# Fitting a nanobody to the protease Prp

The starting design is a 114-residue nanobody that sits mainly against the strands of Prp, a ribosomal processing cysteine protease from Vagococcus.

Target sequence: MIDVAFTHNKQHQIVAFEMSGHAGSGPCGYDIVCAACSALSINTVNSISQLANFDLIVEVDDGYLFATLPEDITKEQLKISQILLSSLLIGLDEIEKEYSQFIQVTKN

Starting nanobody: QVQLVESGGGLVQAEGSLRLSCLVSGDTSWIFHEGWYRQAPGKQREFVARINILGRAHYADSVRGRFTISKDNSKKTLYLQMGSLQPEDTAVYYCRLIYGREYWGQGTQVTVSS

The predicted pose of the binder on its target:
Amino acid sequence: MIDVAFTHNKQHQIVAFEMSGHAGSGPCGYDIVCAACSALSINTVNSISQLANFDLIVEVDDGYLFATLPEDITKEQLKISQILLSSLLIGLDEIEKEYSQFIQVTKN
Amino acid sequence: QVQLVESGGGLVQAEGSLRLSCLVSGDTSWIFHEGWYRQAPGKQREFVARINILGRAHYADSVRGRFTISKDNSKKTLYLQMGSLQPEDTAVYYCRLIYGREYWGQGTQVTVSS
């Protein structure tokens, strides 16, 4: 199972997300749930870098991704990041609806 | 402002046990990525253990099965229970926290004698 967690601040903005585990939705190299979650997450990290002009603080390991907003970003950078992070959450929520036995999304 | 203070280091015999503590103070109103690192003399700082925002632990291969990371949110304290200690575990142990930036404690010395 893939566990996904989004952390919100007091202003209800997404400040971090984390993914851990493996879906087990197919044989090695054909796990479509893992592939979809990885593609969405990688695209979000890269899109924030290219479109908001700052990098998330990221930690990556086998079967693990943690990403969080750095301090001292501008209001415009925060705005763009919230759109992109919300897009990630929307995508992962839809995967969870279809594949609930392989992925769980927690919103903190 | 976030501050980290490690304690519980010391001298211990091989095969012994030690429990490290890291007290987190300051404005920490949301869940963090927390962990322990260590640095032996003349070596680069290396990962030991982390606890993720879902409370799941991950360990370096060299300590898996011997060390246990945990936290007590009510005491704002991160722990590292170290068992079956060997001389190669001798290092300064640092706690680390990511909250808008990377925070490190001052470190606590662990010395394992043969």

Structures and effects on binding all come from computer modelling, not from experiments. Residues are numbered sequentially along each chain rather than by an antibody scheme.

The binder's His33 in CDR1 and Ile98 in CDR3 rest on a patch formed by target Ile57, Tyr64 and Phe66. CDR2 covers target Asp3, Ala5 and Glu18, while binder arginines 50, 56, 96 and 101 pair with acidic side chains. Each design edits the reference, meaning the best nanobody so far, and is compared with it.

## Design 1

What does p.His33Asn/p.Ile98Gly do to binding?

Prediction: The pair is deleterious. In the reference, His33 hydrogen-bonds to target Tyr64 and, like Ile98, lies against target Phe66. With a smaller side chain at 33 and none at 98, the binder cannot be placed reliably, perhaps because too little covers this hydrophobic patch.

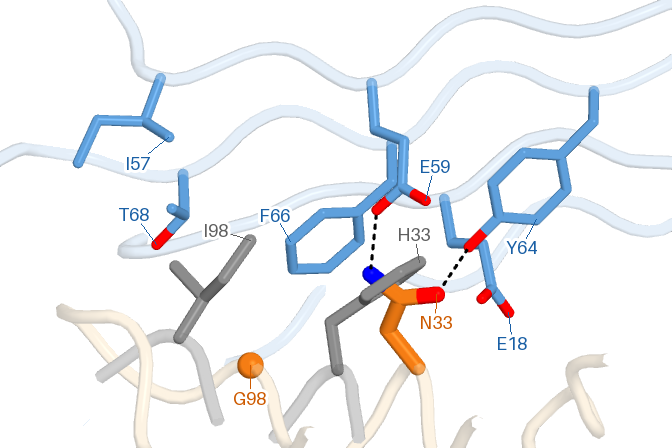
The p.His33Asn/p.Ile98Gly edits near target Ile57, Tyr64 and Phe66, with old side chains gray, new ones orange and target residues blue. Dashes in these pictures mark polar contacts in a single prediction; the text counts only contacts that most of the models share.

## Design 2

How does p.Arg96Phe/p.Ile98Arg/p.Tyr103Arg fare?

Prediction: The effect is deleterious, and the binding position becomes uncertain. Phenylalanine cannot replace Arg96's salt bridge to target Glu59, and Arg98 brings charge to a position facing target Ile57 and Phe66. Either could be responsible; Tyr103 only grazes target Glu71 in the reference.

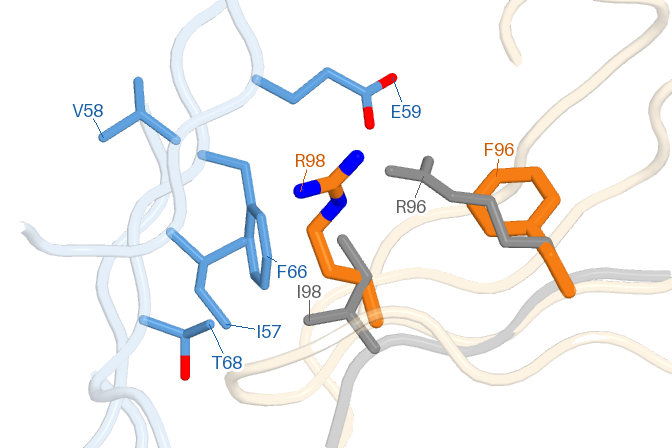
The p.Arg96Phe/p.Ile98Arg edits laid onto the reference pose, near target Ile57, Glu59 and Phe66.

## Design 3

What follows from p.Ser29Tyr/p.Arg56Asn/p.His58Asn?

Prediction: These edits are deleterious, leaving no dependable model of the complex. Neutral Asn56 cannot keep Arg56's salt bridge to target Asp3, a plausible cost. The design also replaces His58, which hydrogen-bonds to target Asp61, and enlarges Ser29, which just brushes target Lys10.

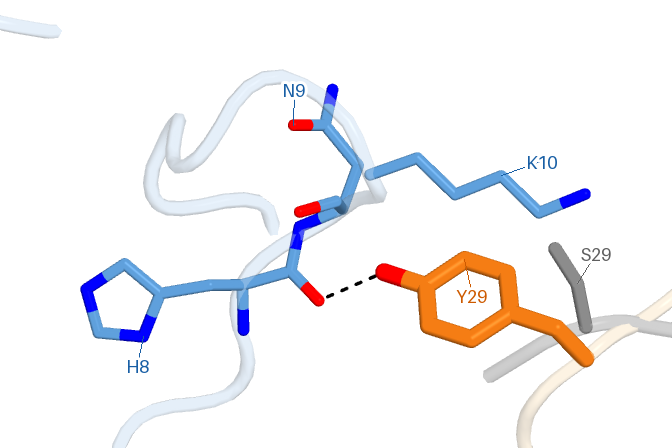
The p.Ser29Tyr edit beside target His8, Asn9 and Lys10.

## Design 4

What is the effect of p.Asn52Leu/p.Ile53Leu/p.Leu54Val in CDR2?

Prediction: The set is strongly beneficial and becomes the reference. Leu52 gives up asparagine's hydrogen bond to target Glu18 but packs against Glu18, Ser20 and Tyr64. Leu53 retains its backbone hydrogen bond to target Glu18 and now reaches Phe66. Val54 still touches target Asp3 but no longer Ala5, and His33 loses its packing on target Tyr64. Broader nonpolar contact probably outweighs the losses, though the three edits share the credit.

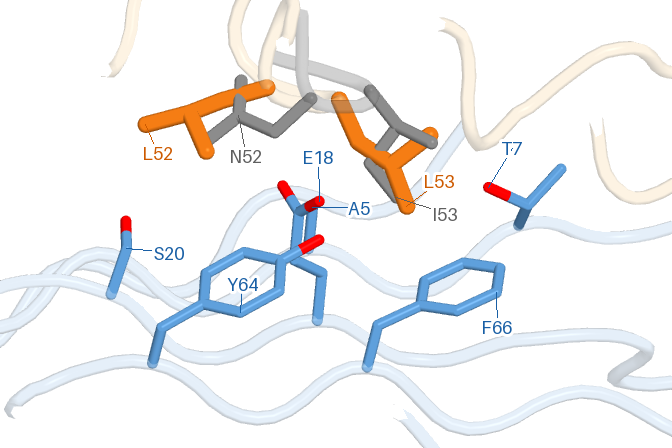
The p.Asn52Leu/p.Ile53Leu edits among target Glu18, Ser20, Tyr64 and Phe66.

## Design 5

How does p.His33Phe/p.Leu52Asn compare?

Prediction: It is strongly deleterious. Phe33 packs on target Tyr64 and Phe66 but cannot make histidine's hydrogen bonds to Glu59 and Tyr64. Asn52 regains a hydrogen bond to target Glu18 at the expense of leucine's packing. The binder also loses Arg50's salt bridge to target Glu59 and His58's contact with target Tyr64, so several losses may contribute.

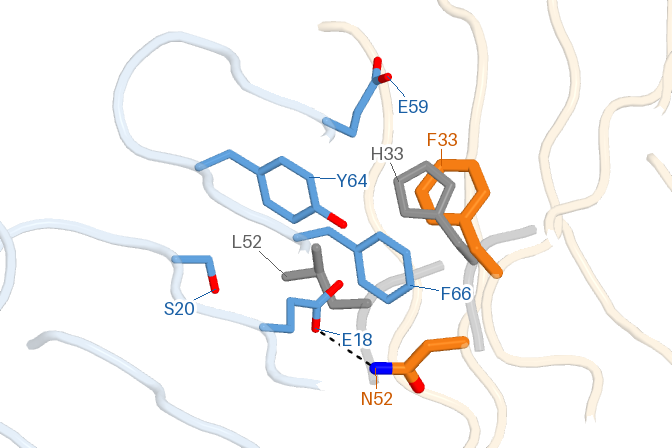
The p.His33Phe/p.Leu52Asn edits near target Glu18, Glu59, Tyr64 and Phe66.

## Design 6

What happens with p.Leu52Asn/p.Arg56Lys?

Prediction: A large deleterious effect results. Lys56 preserves the salt bridge to target Asp3. Asn52 touches target Glu18 and hydrogen-bonds to Ser20, but neither it nor His58 rests on target Tyr64 any longer. Asn52 is common to this design and the previous one, suggesting that a hydrogen bond here is a poor exchange for packing.

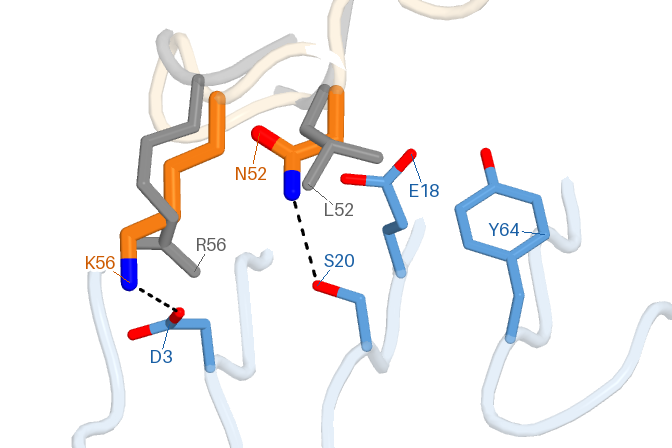
The p.Leu52Asn/p.Arg56Lys edits near target Asp3, Glu18, Ser20 and Tyr64.

## Design 7

How does the interface respond to p.Leu53Tyr/p.Val54Leu?

Prediction: The pair is strongly deleterious, and no trustworthy pose emerges. Leu53 fits among target Ala5, Glu18 and Phe66, where a rigid tyrosine ring may be too large. Leu54, replacing the valine against target Asp3, is already accommodated in the starting design, which makes Tyr53 the likelier cause.

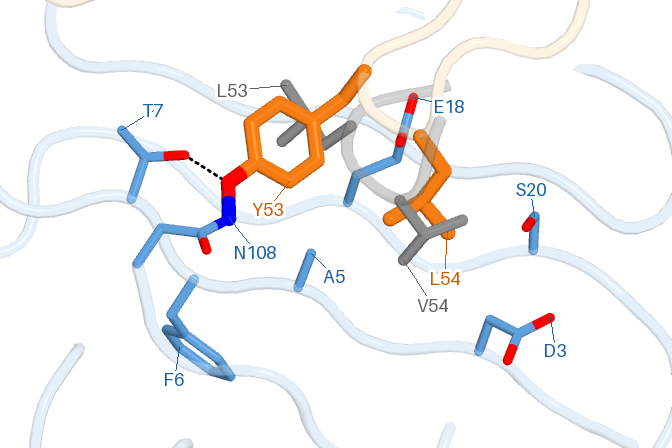
The p.Leu53Tyr/p.Val54Leu edits near target Asp3, Ala5, Thr7 and Glu18.

## Design 8

What does p.Leu52Phe/p.Gly100Ile change?

Prediction: The result is strongly deleterious, with the binder's placement unresolved. Phe52 puts a ring where leucine meets target Glu18, Ser20 and Tyr64. Gly100 makes a backbone-to-backbone hydrogen bond with target Glu71, and branched isoleucine may prevent the loop from adopting that shape. The two effects cannot be separated.

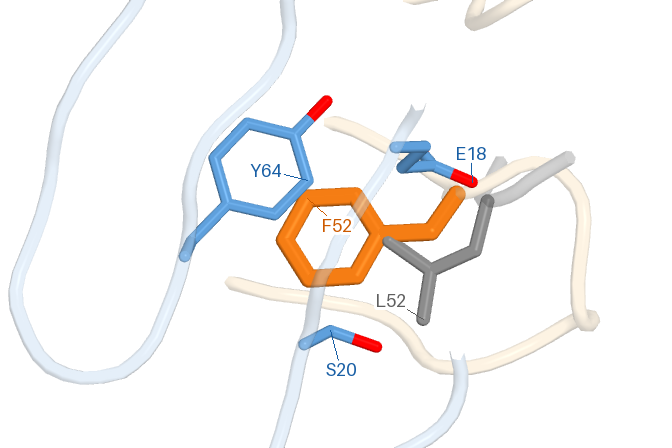
The p.Leu52Phe edit facing target Glu18, Ser20 and Tyr64.

## Design 9

What is expected of p.Ile31Asp/p.His58Asn?

Prediction: Both edits are carried forward, as the pair is beneficial. Position 31 has no consistent target contact before or after, and Asn58 drops histidine's packing on target Tyr64. The contacts do not explain the gain.

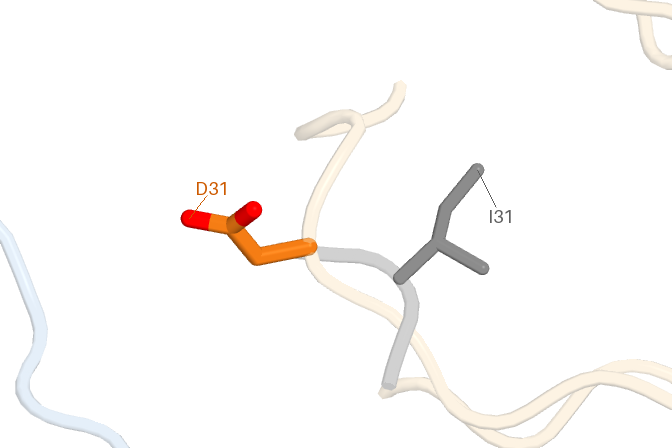
The p.Ile31Asp edit, with no target residue close enough to be drawn.

## Design 10

How does p.Leu52Tyr/p.Leu53Ile perform?

Prediction: It is about neutral, and the reference stays. Both new side chains keep their predecessors' partners, including target Tyr64 for position 52 and target Phe66 for 53, so a ring can fit at 52. Elsewhere, Trp30 gains contact with target Asn9 and Arg56 bonds to the backbone of target Ser20. His33 and framework Tyr37 lose hydrogen bonds to target Glu59, although His33 now packs against it. These shifts appear to balance.

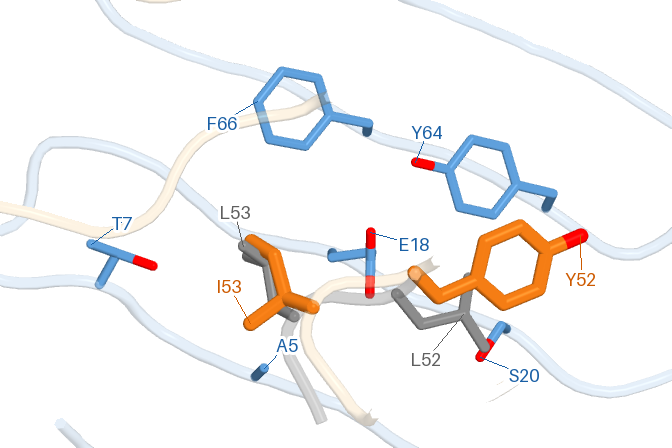
The p.Leu52Tyr/p.Leu53Ile edits among target Ala5, Glu18, Tyr64 and Phe66.

## Design 11

What comes of p.His33Thr/p.Arg50Val/p.Leu53Asn?

Prediction: The combination is strongly deleterious, and the model finds no convincing fit. Thr33 offers target Tyr64 and Phe66 less surface than histidine does. Val50 cannot form arginine's salt bridges to target Glu59 and Asp61, and Asn53 puts a polar group by target Ala5 and Phe66. Any of these could matter.

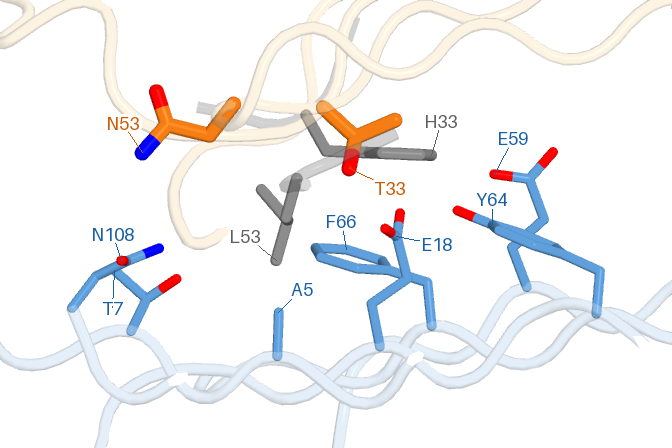
The p.His33Thr/p.Leu53Asn edits laid onto the reference pose, near target Ala5, Glu18, Tyr64 and Phe66.

## Design 12

What does p.Leu52Val/p.Arg96Leu do?

Prediction: The edits are deleterious. The shorter Val52 still meets target Glu18 and Tyr64 but misses Ser20. Leu96 hardly reaches target Glu59, where arginine forms a salt bridge. Reduced packing and the missing charge pair are both plausible costs.

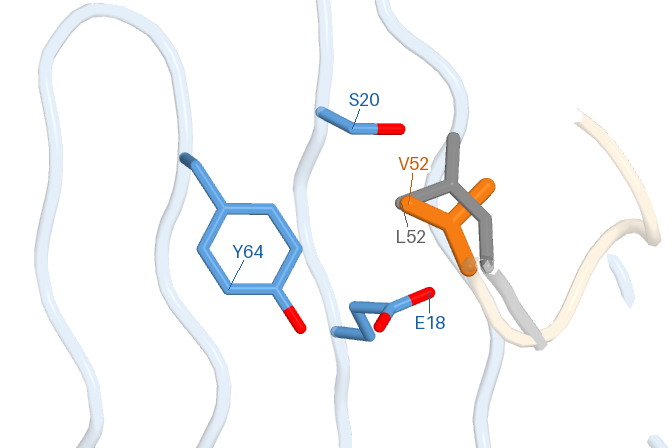
The p.Leu52Val edit facing target Glu18, Ser20 and Tyr64.

## Design 13

How does p.Arg50Tyr/p.Ile98Val compare with the reference?

Prediction: It is strongly deleterious. Val98 keeps isoleucine's contacts with target Ile57 and Phe66. Tyr50 stays on target Tyr64 but replaces the salt bridges to Glu59 and Asp61 with a hydrogen bond to Asp61. His33 and Tyr37 lose their hydrogen bonds to target Glu59, and Leu53 leaves target Ala5. The lost charge at 50 is the likelier explanation.

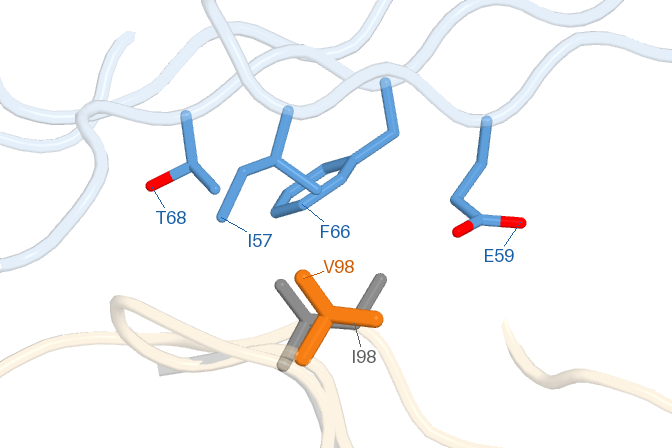
The p.Ile98Val edit near target Ile57, Glu59 and Phe66.

## Design 14

What is the effect of p.Phe32Gly/p.His33Tyr in CDR1?

Prediction: The pair is beneficial and gives the new reference. Tyr33 exchanges histidine's hydrogen bonds for packing across target Glu59, Tyr64 and Phe66. Gly32 skims target Phe66, whereas phenylalanine has no lasting contact. Arg50 loses its salt bridge to target Glu59 but keeps the one to Asp61. The larger ring may cover the patch better, possibly helped by glycine's flexibility.

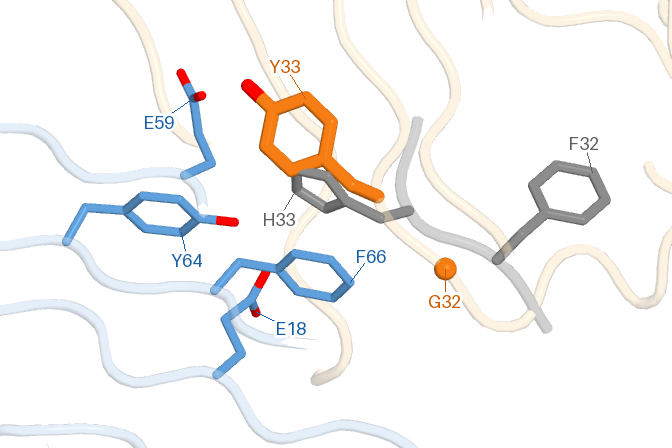
The p.Phe32Gly/p.His33Tyr edits near target Glu59, Tyr64 and Phe66.

## Design 15

What follows from p.Arg50Leu/p.Ile98Leu/p.Arg101Glu?

Prediction: The effect is strongly deleterious, and the pose is no longer well defined. Leu50 cannot pair with target Asp61 as arginine does, while Glu101 replaces a salt-bridge partner of target Glu71 with a like charge. Both changes probably suit this acidic surface poorly, and they obscure any effect of reshaping the side chain at 98.

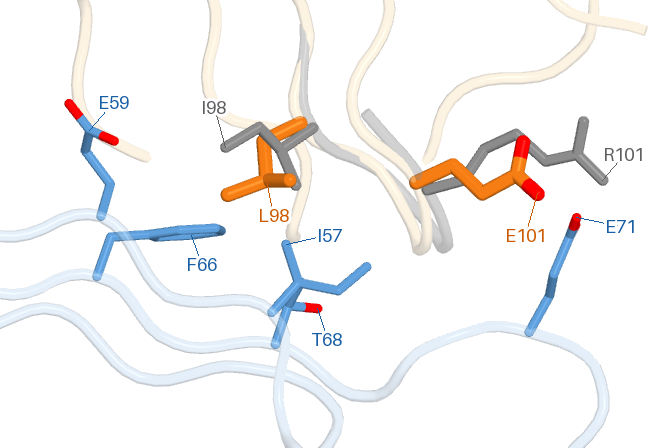
The p.Ile98Leu/p.Arg101Glu edits laid onto the reference pose, near target Ile57, Phe66 and Glu71.

## Design 16

How does p.Leu53Met/p.Arg56Leu/p.Arg96Asn fare?

Prediction: The set is strongly deleterious. Met53 keeps leucine's contacts and adds target Thr7. However, Leu56 and Asn96 give up the salt bridges to target Asp3 and Glu59, respectively. Val54 also leaves target Asp3, and binder Glu102 comes close to the like-charged target Glu59. Poorer charge matching probably outweighs any extra packing.

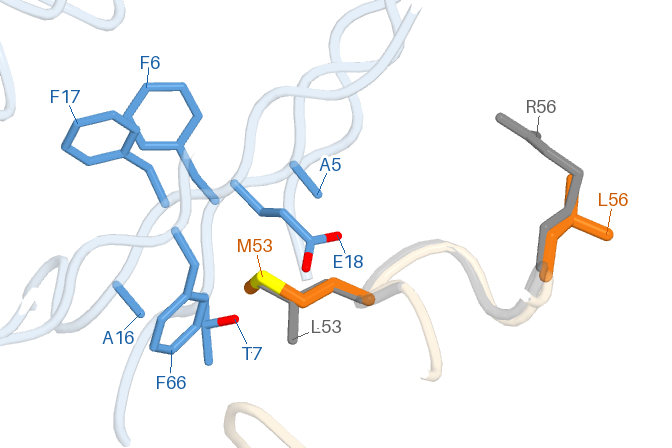
The p.Leu53Met/p.Arg56Leu edits, with target Ala5, Thr7, Glu18 and Phe66.

## Design 17

What happens with p.Trp30Leu/p.Arg56Lys/p.Tyr99Leu?

Prediction: These edits are beneficial and are kept. Position 30 has no persistent target contact either way, and Lys56 maintains the salt bridge to target Asp3. Unlike tyrosine, Leu99 lightly touches target Val15, Ala16 and Thr68. The backbones of Asp31 and Gly100 gain hydrogen bonds to target Thr7 and Thr68, respectively, while Leu53 leaves target Phe66 and Arg101 loses its salt bridge to target Glu71. The loops may seat better, but no single edit can be credited.

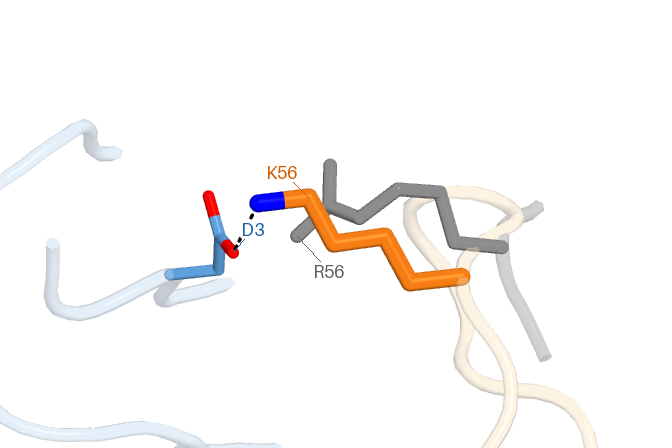
The p.Arg56Lys edit beside target Asp3.

## The resulting nanobody

Design 17 is the best overall, combining its edits with those of designs 4, 9 and 14. Its interface is confidently modelled, and its predicted binding is far better than that of the starting design.

Final nanobody: QVQLVESGGGLVQAEGSLRLSCLVSGDTSLDGYEGWYRQAPGKQREFVARILLVGKANYADSVRGRFTISKDNSKKTLYLQMGSLQPEDTAVYYCRLILGREYWGQGTQVTVSS

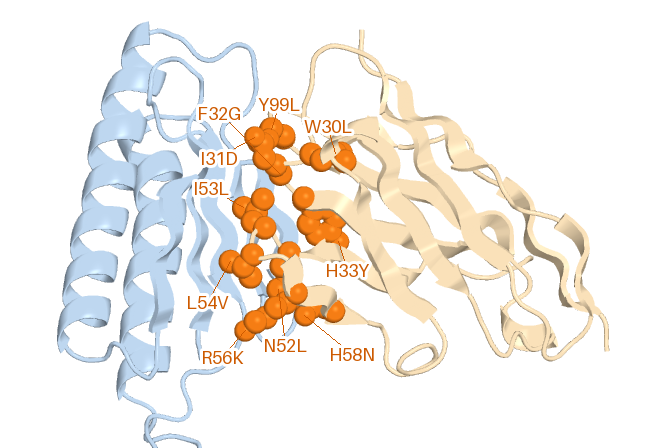
The whole final complex, with the target pale blue, the binder pale orange and side chains that differ from the start as orange spheres.

## What this target wants from a binder

The predictions favor a packed centre flanked by positive charges. Binder Tyr33 covers target Tyr64 and Phe66, and hydrophobic Ile98 also meets Phe66. Position 52 suits a side chain that packs across target Glu18 and Tyr64, such as leucine or tyrosine. Position 53 suits leucine or isoleucine against target Ala5, with its backbone bonded to Glu18, while Val54 rests on target Asp3.

Around this centre, the favored pairings are Arg50 with target Asp61, Arg96 with target Glu59, and lysine or arginine at 56 with target Asp3. Framework Tyr37 also hydrogen-bonds to target Glu59. The backbones of Asp31 and Gly100 hold target Thr7, Thr68 and Glu71, and Arg101 packs on Glu71.

The predictions argue against removing the charges at 50, 56 or 96, returning to asparagine at 52, or placing small polar residues at 33. Tyrosine or asparagine at 53, glycine or arginine at 98, isoleucine at 100 and glutamate at 101 also look unfavorable. Because every design combines edits, these preferences are inferences from the overall pattern.